Mutations in a minibinder against a LAGLIDADG homing endonuclease domain protein

The target was a homing endonuclease LAGLIDADG domain-containing protein from an unclassified Gilsonvirus.

Target sequence: MESIDSITAWAAGLFEGEGTVGIVNNRVTVTIQMTDKDILDRMQKNFGGYLYECKRQQEHHKMSWKWVISDSSGAIEFLNKIYPLLGERRRARVDEARGAFAGHRNEKMKRRIAEVKQLREDGLTHQAIADKLSLNRTYVSHILRGRYG

Starting binder sequence: SPDPAEVTVEAAAGETVPVRIHPKNLHPNSMEVEQDDDDDVGVNPFQDEDGDIFLRVKLRSPDHDVDVEVILRDANDPSKTYKFDLVVKLRRRR

In silico complex, binder last:
Amino acid sequence: MESIDSITAWAAGLFEGEGTVGIVNNRVTVTIQMTDKDILDRMQKNFGGYLYECKRQQEHHKMSWKWVISDSSGAIEFLNKIYPLLGERRRARVDEARGAFAGHRNEKMKRRIAEVKQLREDGLTHQAIADKLSLNRTYVSHILRGRYG
Amino acid sequence: SPDPAEVTVEAAAGETVPVRIHPKNLHPNSMEVEQDDDDDVGVNPFQDEDGDIFLRVKLRSPDHDVDVEVILRDANDPSKTYKFDLVVKLRRRR
Repeated sequence: MESIDSITAWAAGLFEGEGTVGIVNNRVTVTIQMTDKDILDRMQKNFGGYLYECKRQQEHHKMSWKWVISDSSGAIEFLNKIYPLLGERRRARVDEARGAFAGHRNEKMKRRIAEVKQLREDGLTHQAIADKLSLNRTYVSHILRGRYG
Repeated sequence: SPDPAEVTVEAAAGETVPVRIHPKNLHPNSMEVEQDDDDDVGVNPFQDEDGDIFLRVKLRSPDHDVDVEVILRDANDPSKTYKFDLVVKLRRRR
């Protein structure tokens, strides 16, 4: 049995207690908000993401910071690393996030197909469509032949 | 001259590279990031010791260039934004 590295185990515990998995319009984010910036610096150093300072509600409150991974693939990558160490409720949330991310990619493909068909109906050639959308011309031609639904 | 509408960087597959940016009217400590293609590239802002603002750009695509729209905005005032296209050219080796 290979041991899980100590940083990942630490991060799993921290995320279990303090972390949030955001799912909005099938986009996935992970966040941790804390006053302890040095803890969040350690998260950023080891797992990427970025930090920002949260606006204080009252002047005498401590400055609060948020660590964020805001791109879905990066968020999923992090969640996959800690997944085996999470409790059931958090694993269920990660499973939900995985489903949302898969759905996002599926909707991105459907939207691309619709865009290609609309531009062809507007009169653009296959190559002009590919150039406009930064796609491979062969892919555009396959869409227009109906090879992908 | 206005802020650049396109920012170009070169990266190897899986590499993270810094890209300097000059967002006007954004506070470095309160930026949030939105991007339209978030399965092929990661974009993470940071500020260096001199106060200059960078993006850490991780190219996740193994085999093609990525062109994504990025919106940076102030977490405390969402109307303050800087929108641009980020073009990440995949560096190839022979």

All structures and outcomes described here were computational predictions of the binding interface, not measurements.

The first mutant was Glu32Phe/Pro45Phe. On neighboring binder strands, Glu32 had hydrogen-bonded to and packed against target Tyr52, while Pro45 lay against target Tyr50. The pair was predicted to strongly disfavor complex formation. No reliable binding arrangement emerged, perhaps because phenylalanine could not replace the hydrogen bond or the rings crowded the tyrosines.

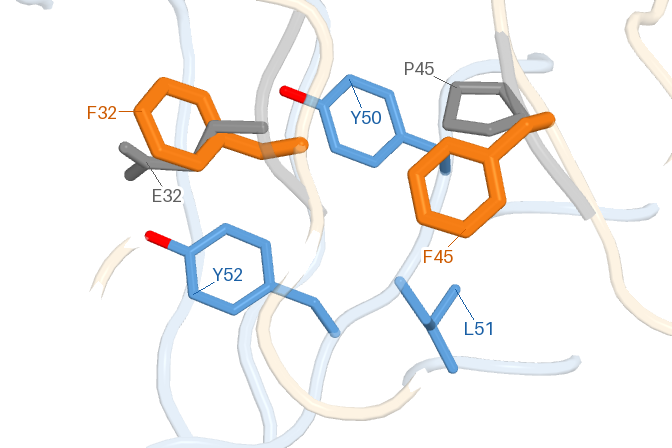
Glu32Phe/Pro45Phe overlaid on the parent pose near target Tyr50 and Tyr52, with old side chains gray, new ones orange and target residues blue. Dashes in these pictures mark polar contacts in a single prediction; the text counts only contacts that most of the models share.

Asp37Ser/Asn76Tyr changed loop residues that had formed a salt bridge with target Lys108 and packed against target Lys55, respectively. Predicted affinity was far lower than for the parent sequence. The binder could not be placed with confidence; lost charge pairing or added bulk may have been responsible.

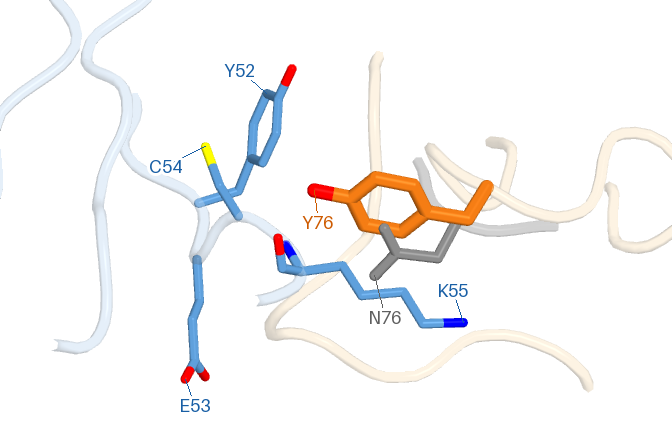
Asn76Tyr overlaid on the parent pose near target Tyr52 and Lys55.

Glu32Pro/Asn44Tyr replaced the partner of target Tyr52 and a strand residue resting on target Gly49. Calculations indicated that this strongly disfavored complex formation, and the binding mode was uncertain. Proline lacks both a carboxylate and a backbone NH, so it may have disturbed the contact and the strand alike.

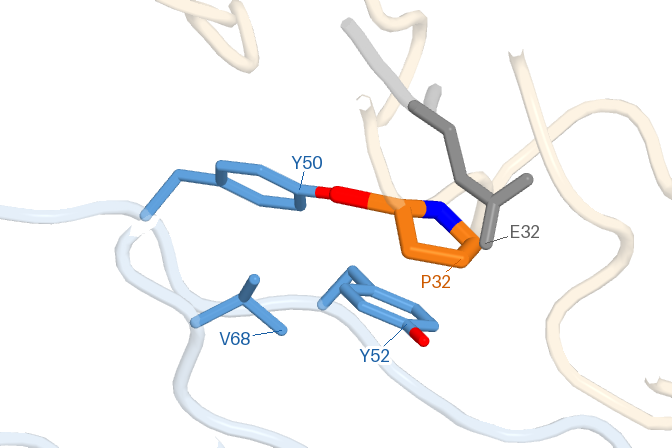
Glu32Pro near target Tyr50 and Tyr52.

In Asp37Glu/Arg60Gly, the binder's aspartate had paired with target Lys108, and its loop arginine had bridged target Asp71 and Glu77 while touching Ser73. Modelled binding became much worse, with no dependable complex. Glycine stripped position 60 of its side chain, though the longer acid at 37 might also have fitted poorly.

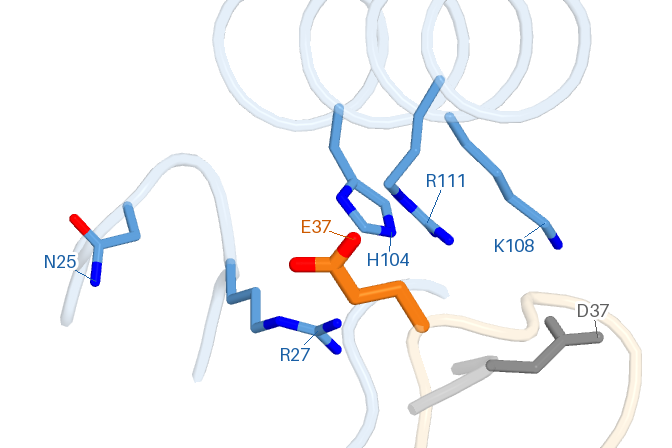
Asp37Glu overlaid on the parent pose near target Arg27 and Lys108.

Asn29Arg/Arg60Gln altered the same arginine and a loop asparagine whose backbone had hydrogen-bonded to that of target Glu53. The mutant was predicted to bind more potently and became the parent sequence. Arg29 kept the backbone bond, added a salt bridge to Glu53, and packed against Glu53 and target Trp65. Gln60 hydrogen-bonded to target Asp71 and Ser73, while binder Asp38 lost its backbone bond to Ser73. The gains at 29 plausibly outweighed the salt bridges surrendered at 60, although neither mutation was tested alone.

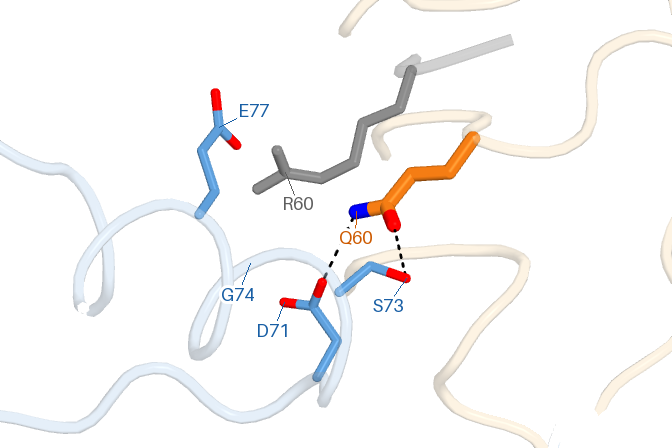
Arg60Gln beside target Asp71, Ser73 and Glu77.

In Asn44Tyr/His64Tyr, the binder's asparagine had rested on target Gly49 and Tyr50, and its loop histidine on target Tyr139. The expected result was a large loss of binding. No trustworthy arrangement was found to show whether either larger ring was at fault.

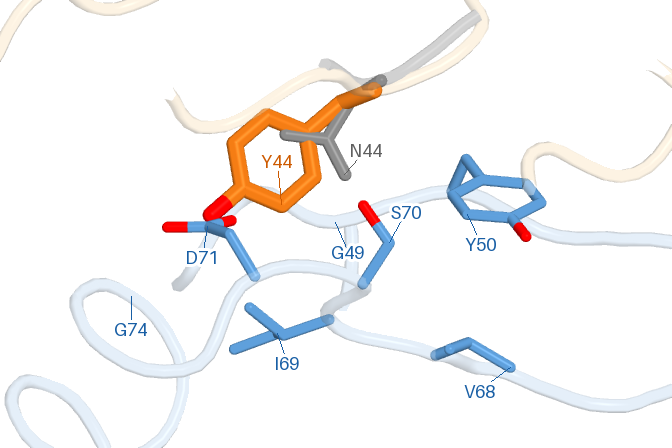
Asn44Tyr overlaid on the parent pose near target Gly49, Tyr50 and Asp71.

Pro45Met/Arg92Gln replaced the proline against target Tyr50 and a loop arginine that grazed target Asn136. The pair likely disfavored complex formation severely, and its placement was unresolved. As with the earlier phenylalanine, losing the compact, rigid proline was a possible cause.

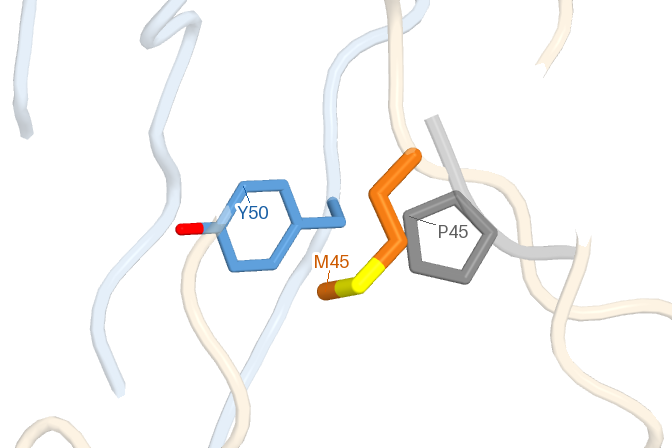
Pro45Met beside target Tyr50.

Val41Ala/Asp65Tyr changed a strand valine and a loop aspartate that had only brushed target Asp71 and Ser134, respectively. Computed affinity fell far below that of the parent sequence. Ala41 remained marginal, Tyr65 packed against target Ser134 and Leu135, and binder Arg29 stopped packing on target Glu53. These small shifts did not explain so large a decline.

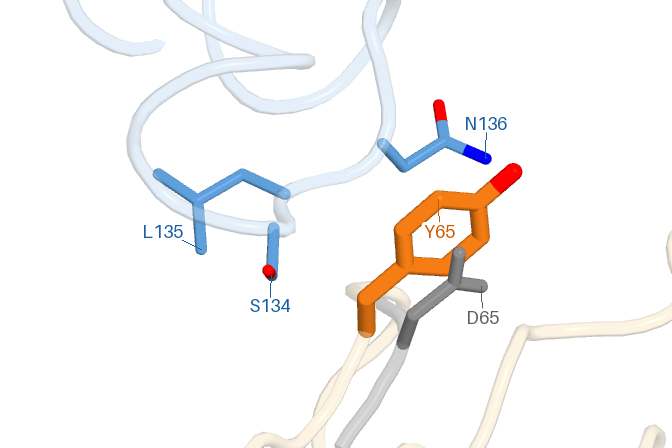
Asp65Tyr beside target Ser134, Leu135 and Asn136.

Asp38Asn/Asp40Asn neutralized part of the binder's acidic loop. Asp38 had packed against target Asp71 and Ser72 and hydrogen-bonded to the latter, while Asp40 had paired with target Lys108. Calculations showed complex formation to be strongly disfavored, with no settled binding mode. Since asparagine nearly preserves aspartate's shape, the negative charge probably mattered.

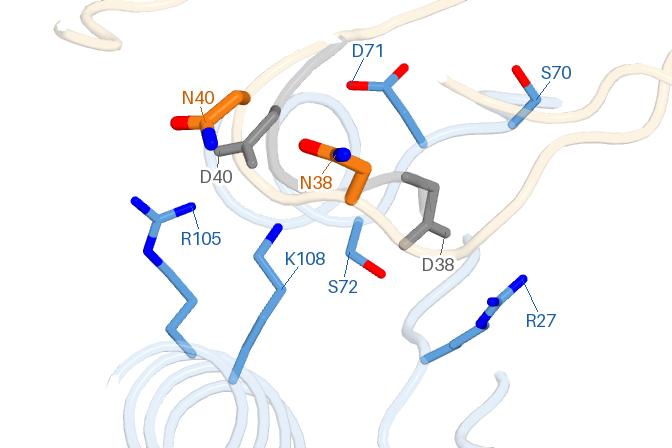
Asp38Asn/Asp40Asn overlaid on the parent pose near target Arg27, Ser72 and Lys108.

Arg29Lys/Ser30Val changed the arginine that engaged target Glu53 and Trp65, and a loop serine at the fringe of target Tyr52 and Glu53. Predicted binding got worse. Lys29 retained the backbone bond and Trp65 contact but lost the salt bridge and packing with Glu53, while Val30 stayed peripheral. Binder Asp38 regained its bond to target Ser73, but Asp39 lost its own, and Gln60 released target Asp71. Positive charge alone seemed a poor substitute for arginine's longer, broader side chain.

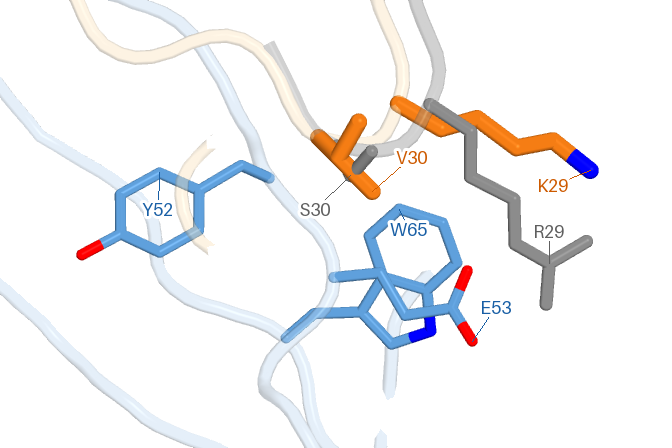
Arg29Lys/Ser30Val near target Tyr52, Glu53 and Trp65.

Asn44Tyr/Gln60Tyr replaced the asparagine on target Gly49 and Tyr50 and the glutamine bonded to target Asp71 and Ser73. The mutant was predicted to be the more potent binder and became the parent sequence. Tyr44 kept the old packing and extended it to Asp71, and both tyrosines hydrogen-bonded to that aspartate. Tyr60 also lay over target Ser73 and Gly74, bonding to the glycine backbone. Binder Asp38 recovered its Ser73 bond, while Arg29 lost packing on target Glu53. Flat rings with hydroxyl groups apparently suited this patch of small and polar residues. The earlier losses with Asn44Tyr may thus have reflected its companion mutations, or a need for Tyr60.

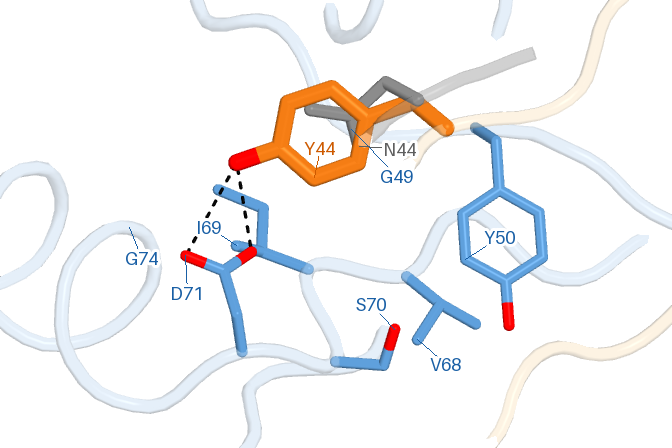
Asn44Tyr beside target Gly49, Tyr50 and Asp71.

Arg91Leu/Arg92Leu altered a loop near the binder's C terminus, where Arg91 had no steady target contact and Arg92 just reached target Asn136. A large loss of binding was the computed result. The complex was poorly defined, which such sparse contacts could not explain.

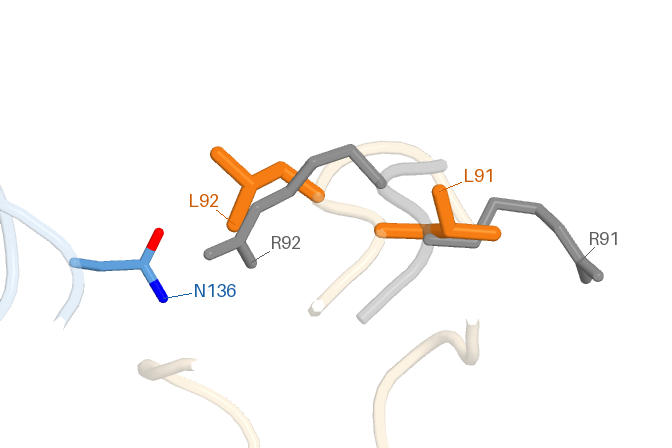
Arg91Leu/Arg92Leu near target Asn136.

Ser30Lys/Ala75Val enlarged the serine skirting target Tyr52 and Glu53 and a loop alanine packed against Tyr52. The pair likely disfavored complex formation by a wide margin. No credible arrangement resulted, possibly because space around that tyrosine was limited.

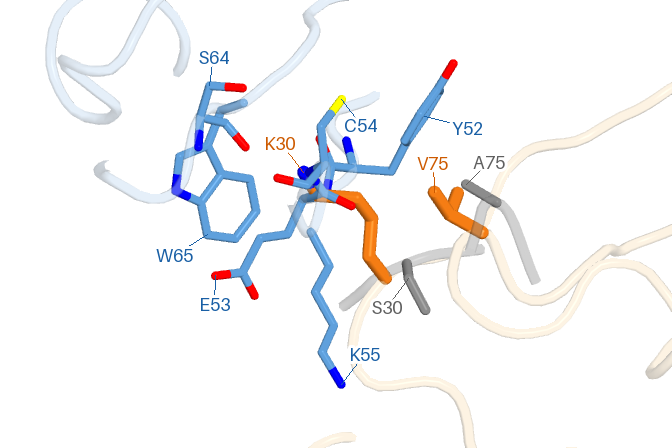
Ser30Lys/Ala75Val overlaid on the parent pose near target Tyr52, Glu53 and Lys55.

Ser30Lys/Met31Val changed that serine along with a strand methionine lightly touching target Tyr50 and Tyr52. Predicted affinity was far lower than the parent's, and the binder's position was uncertain. Lys30 was common to this mutant and the preceding one, but its effect was not isolated.

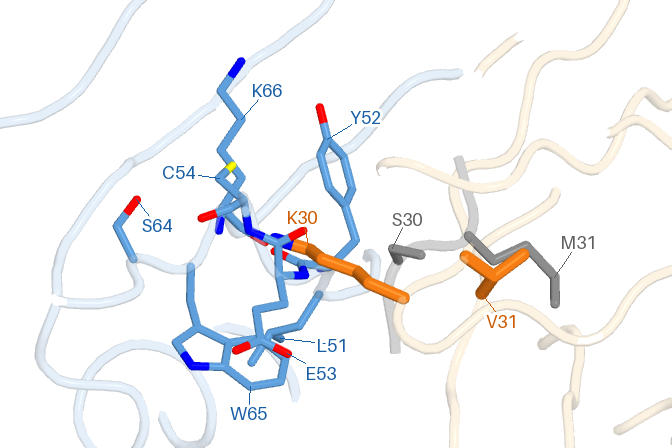
Ser30Lys/Met31Val overlaid on the parent pose near target Tyr52, Glu53 and Trp65.

Val7Ile/Met31Val combined the methionine mutation with one at a strand position lacking steady target contact. Calculations indicated that this greatly disfavored complex formation. Ile7 remained uninvolved, and Val31 grazed only target Tyr50. The salt bridge to target Lys108 passed from binder Asp37 to Asp38, which stopped packing on target Arg27 and Asp71. An indirect shift of the acidic loop may have been the cause.

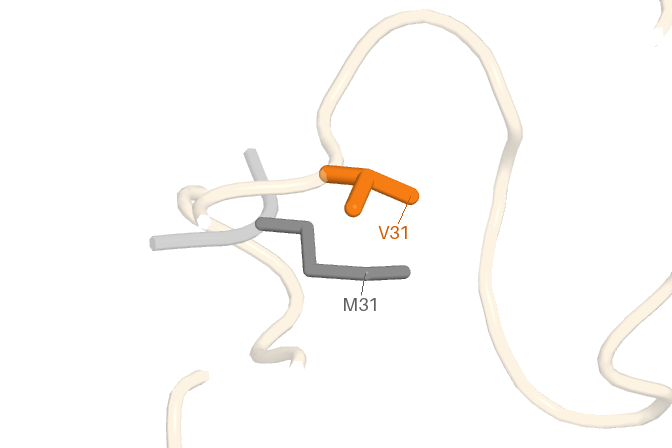
Met31Val, with no target residue close enough to be drawn.

His27Ser/Asp37Gly replaced a loop histidine without steady target contact and the aspartate paired with target Lys108. Modelled binding got much worse. Ser27 stayed uninvolved, while the Gly37 backbone hydrogen-bonded to target Arg27. Binder Gln35 and Asp36 lost their backbone bonds to that arginine, and Asp38 its packing. New salt bridges from binder Asp38 to Lys108 and Asp39 to Arg27, and restored packing of binder Arg29 on target Glu53, apparently did not compensate. Glycine may have let the loop rearrange unfavorably.

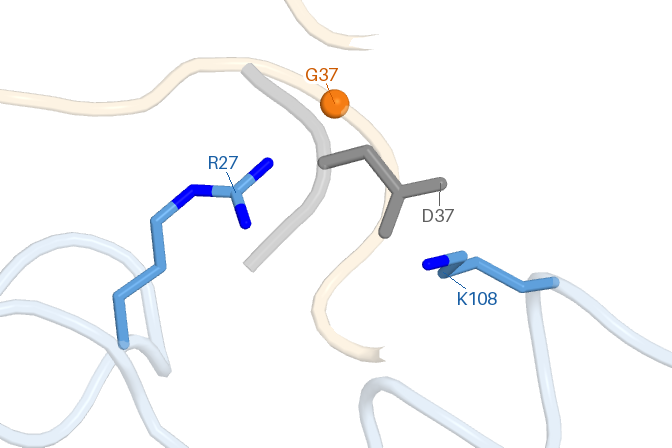
Asp37Gly beside target Arg27 and Lys108.

The best design carried Asn29Arg/Asn44Tyr/Arg60Tyr. It had a confidently modelled interface and was predicted to bind far better than the starting binder.

Final binder sequence: SPDPAEVTVEAAAGETVPVRIHPKNLHPRSMEVEQDDDDDVGVYPFQDEDGDIFLRVKLYSPDHDVDVEVILRDANDPSKTYKFDLVVKLRRRR

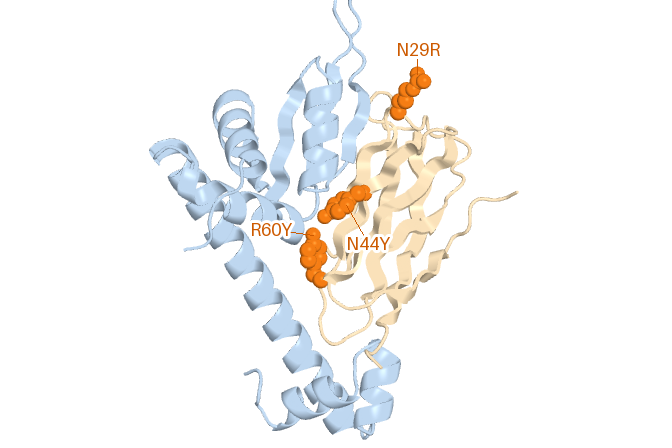
The final complex, with the target pale blue, the binder pale orange and the mutated side chains as orange spheres.

The predictions favored an acidic binder loop, with aspartates at 37 to 40 facing target Arg27, Arg105 and Lys108, and the backbone at 35 and 36 holding Arg27. They favored tyrosines at binder positions 44 and 60 around target Asp71, and arginine at 29 against target Trp65, although its salt bridge to Glu53 was absent from the final model. Binder Glu32, Val33, Pro45 and Ala75 covered target Tyr50 and Tyr52, and binder Lys58 paired with target Glu77. Mutants that neutralized the acidic loop, changed Asp37, or replaced residues 30 to 32, 45 or 75 were all disfavored, as were several with peripheral changes. Because mutations came in pairs, these preferences were better established for combinations than for single residues.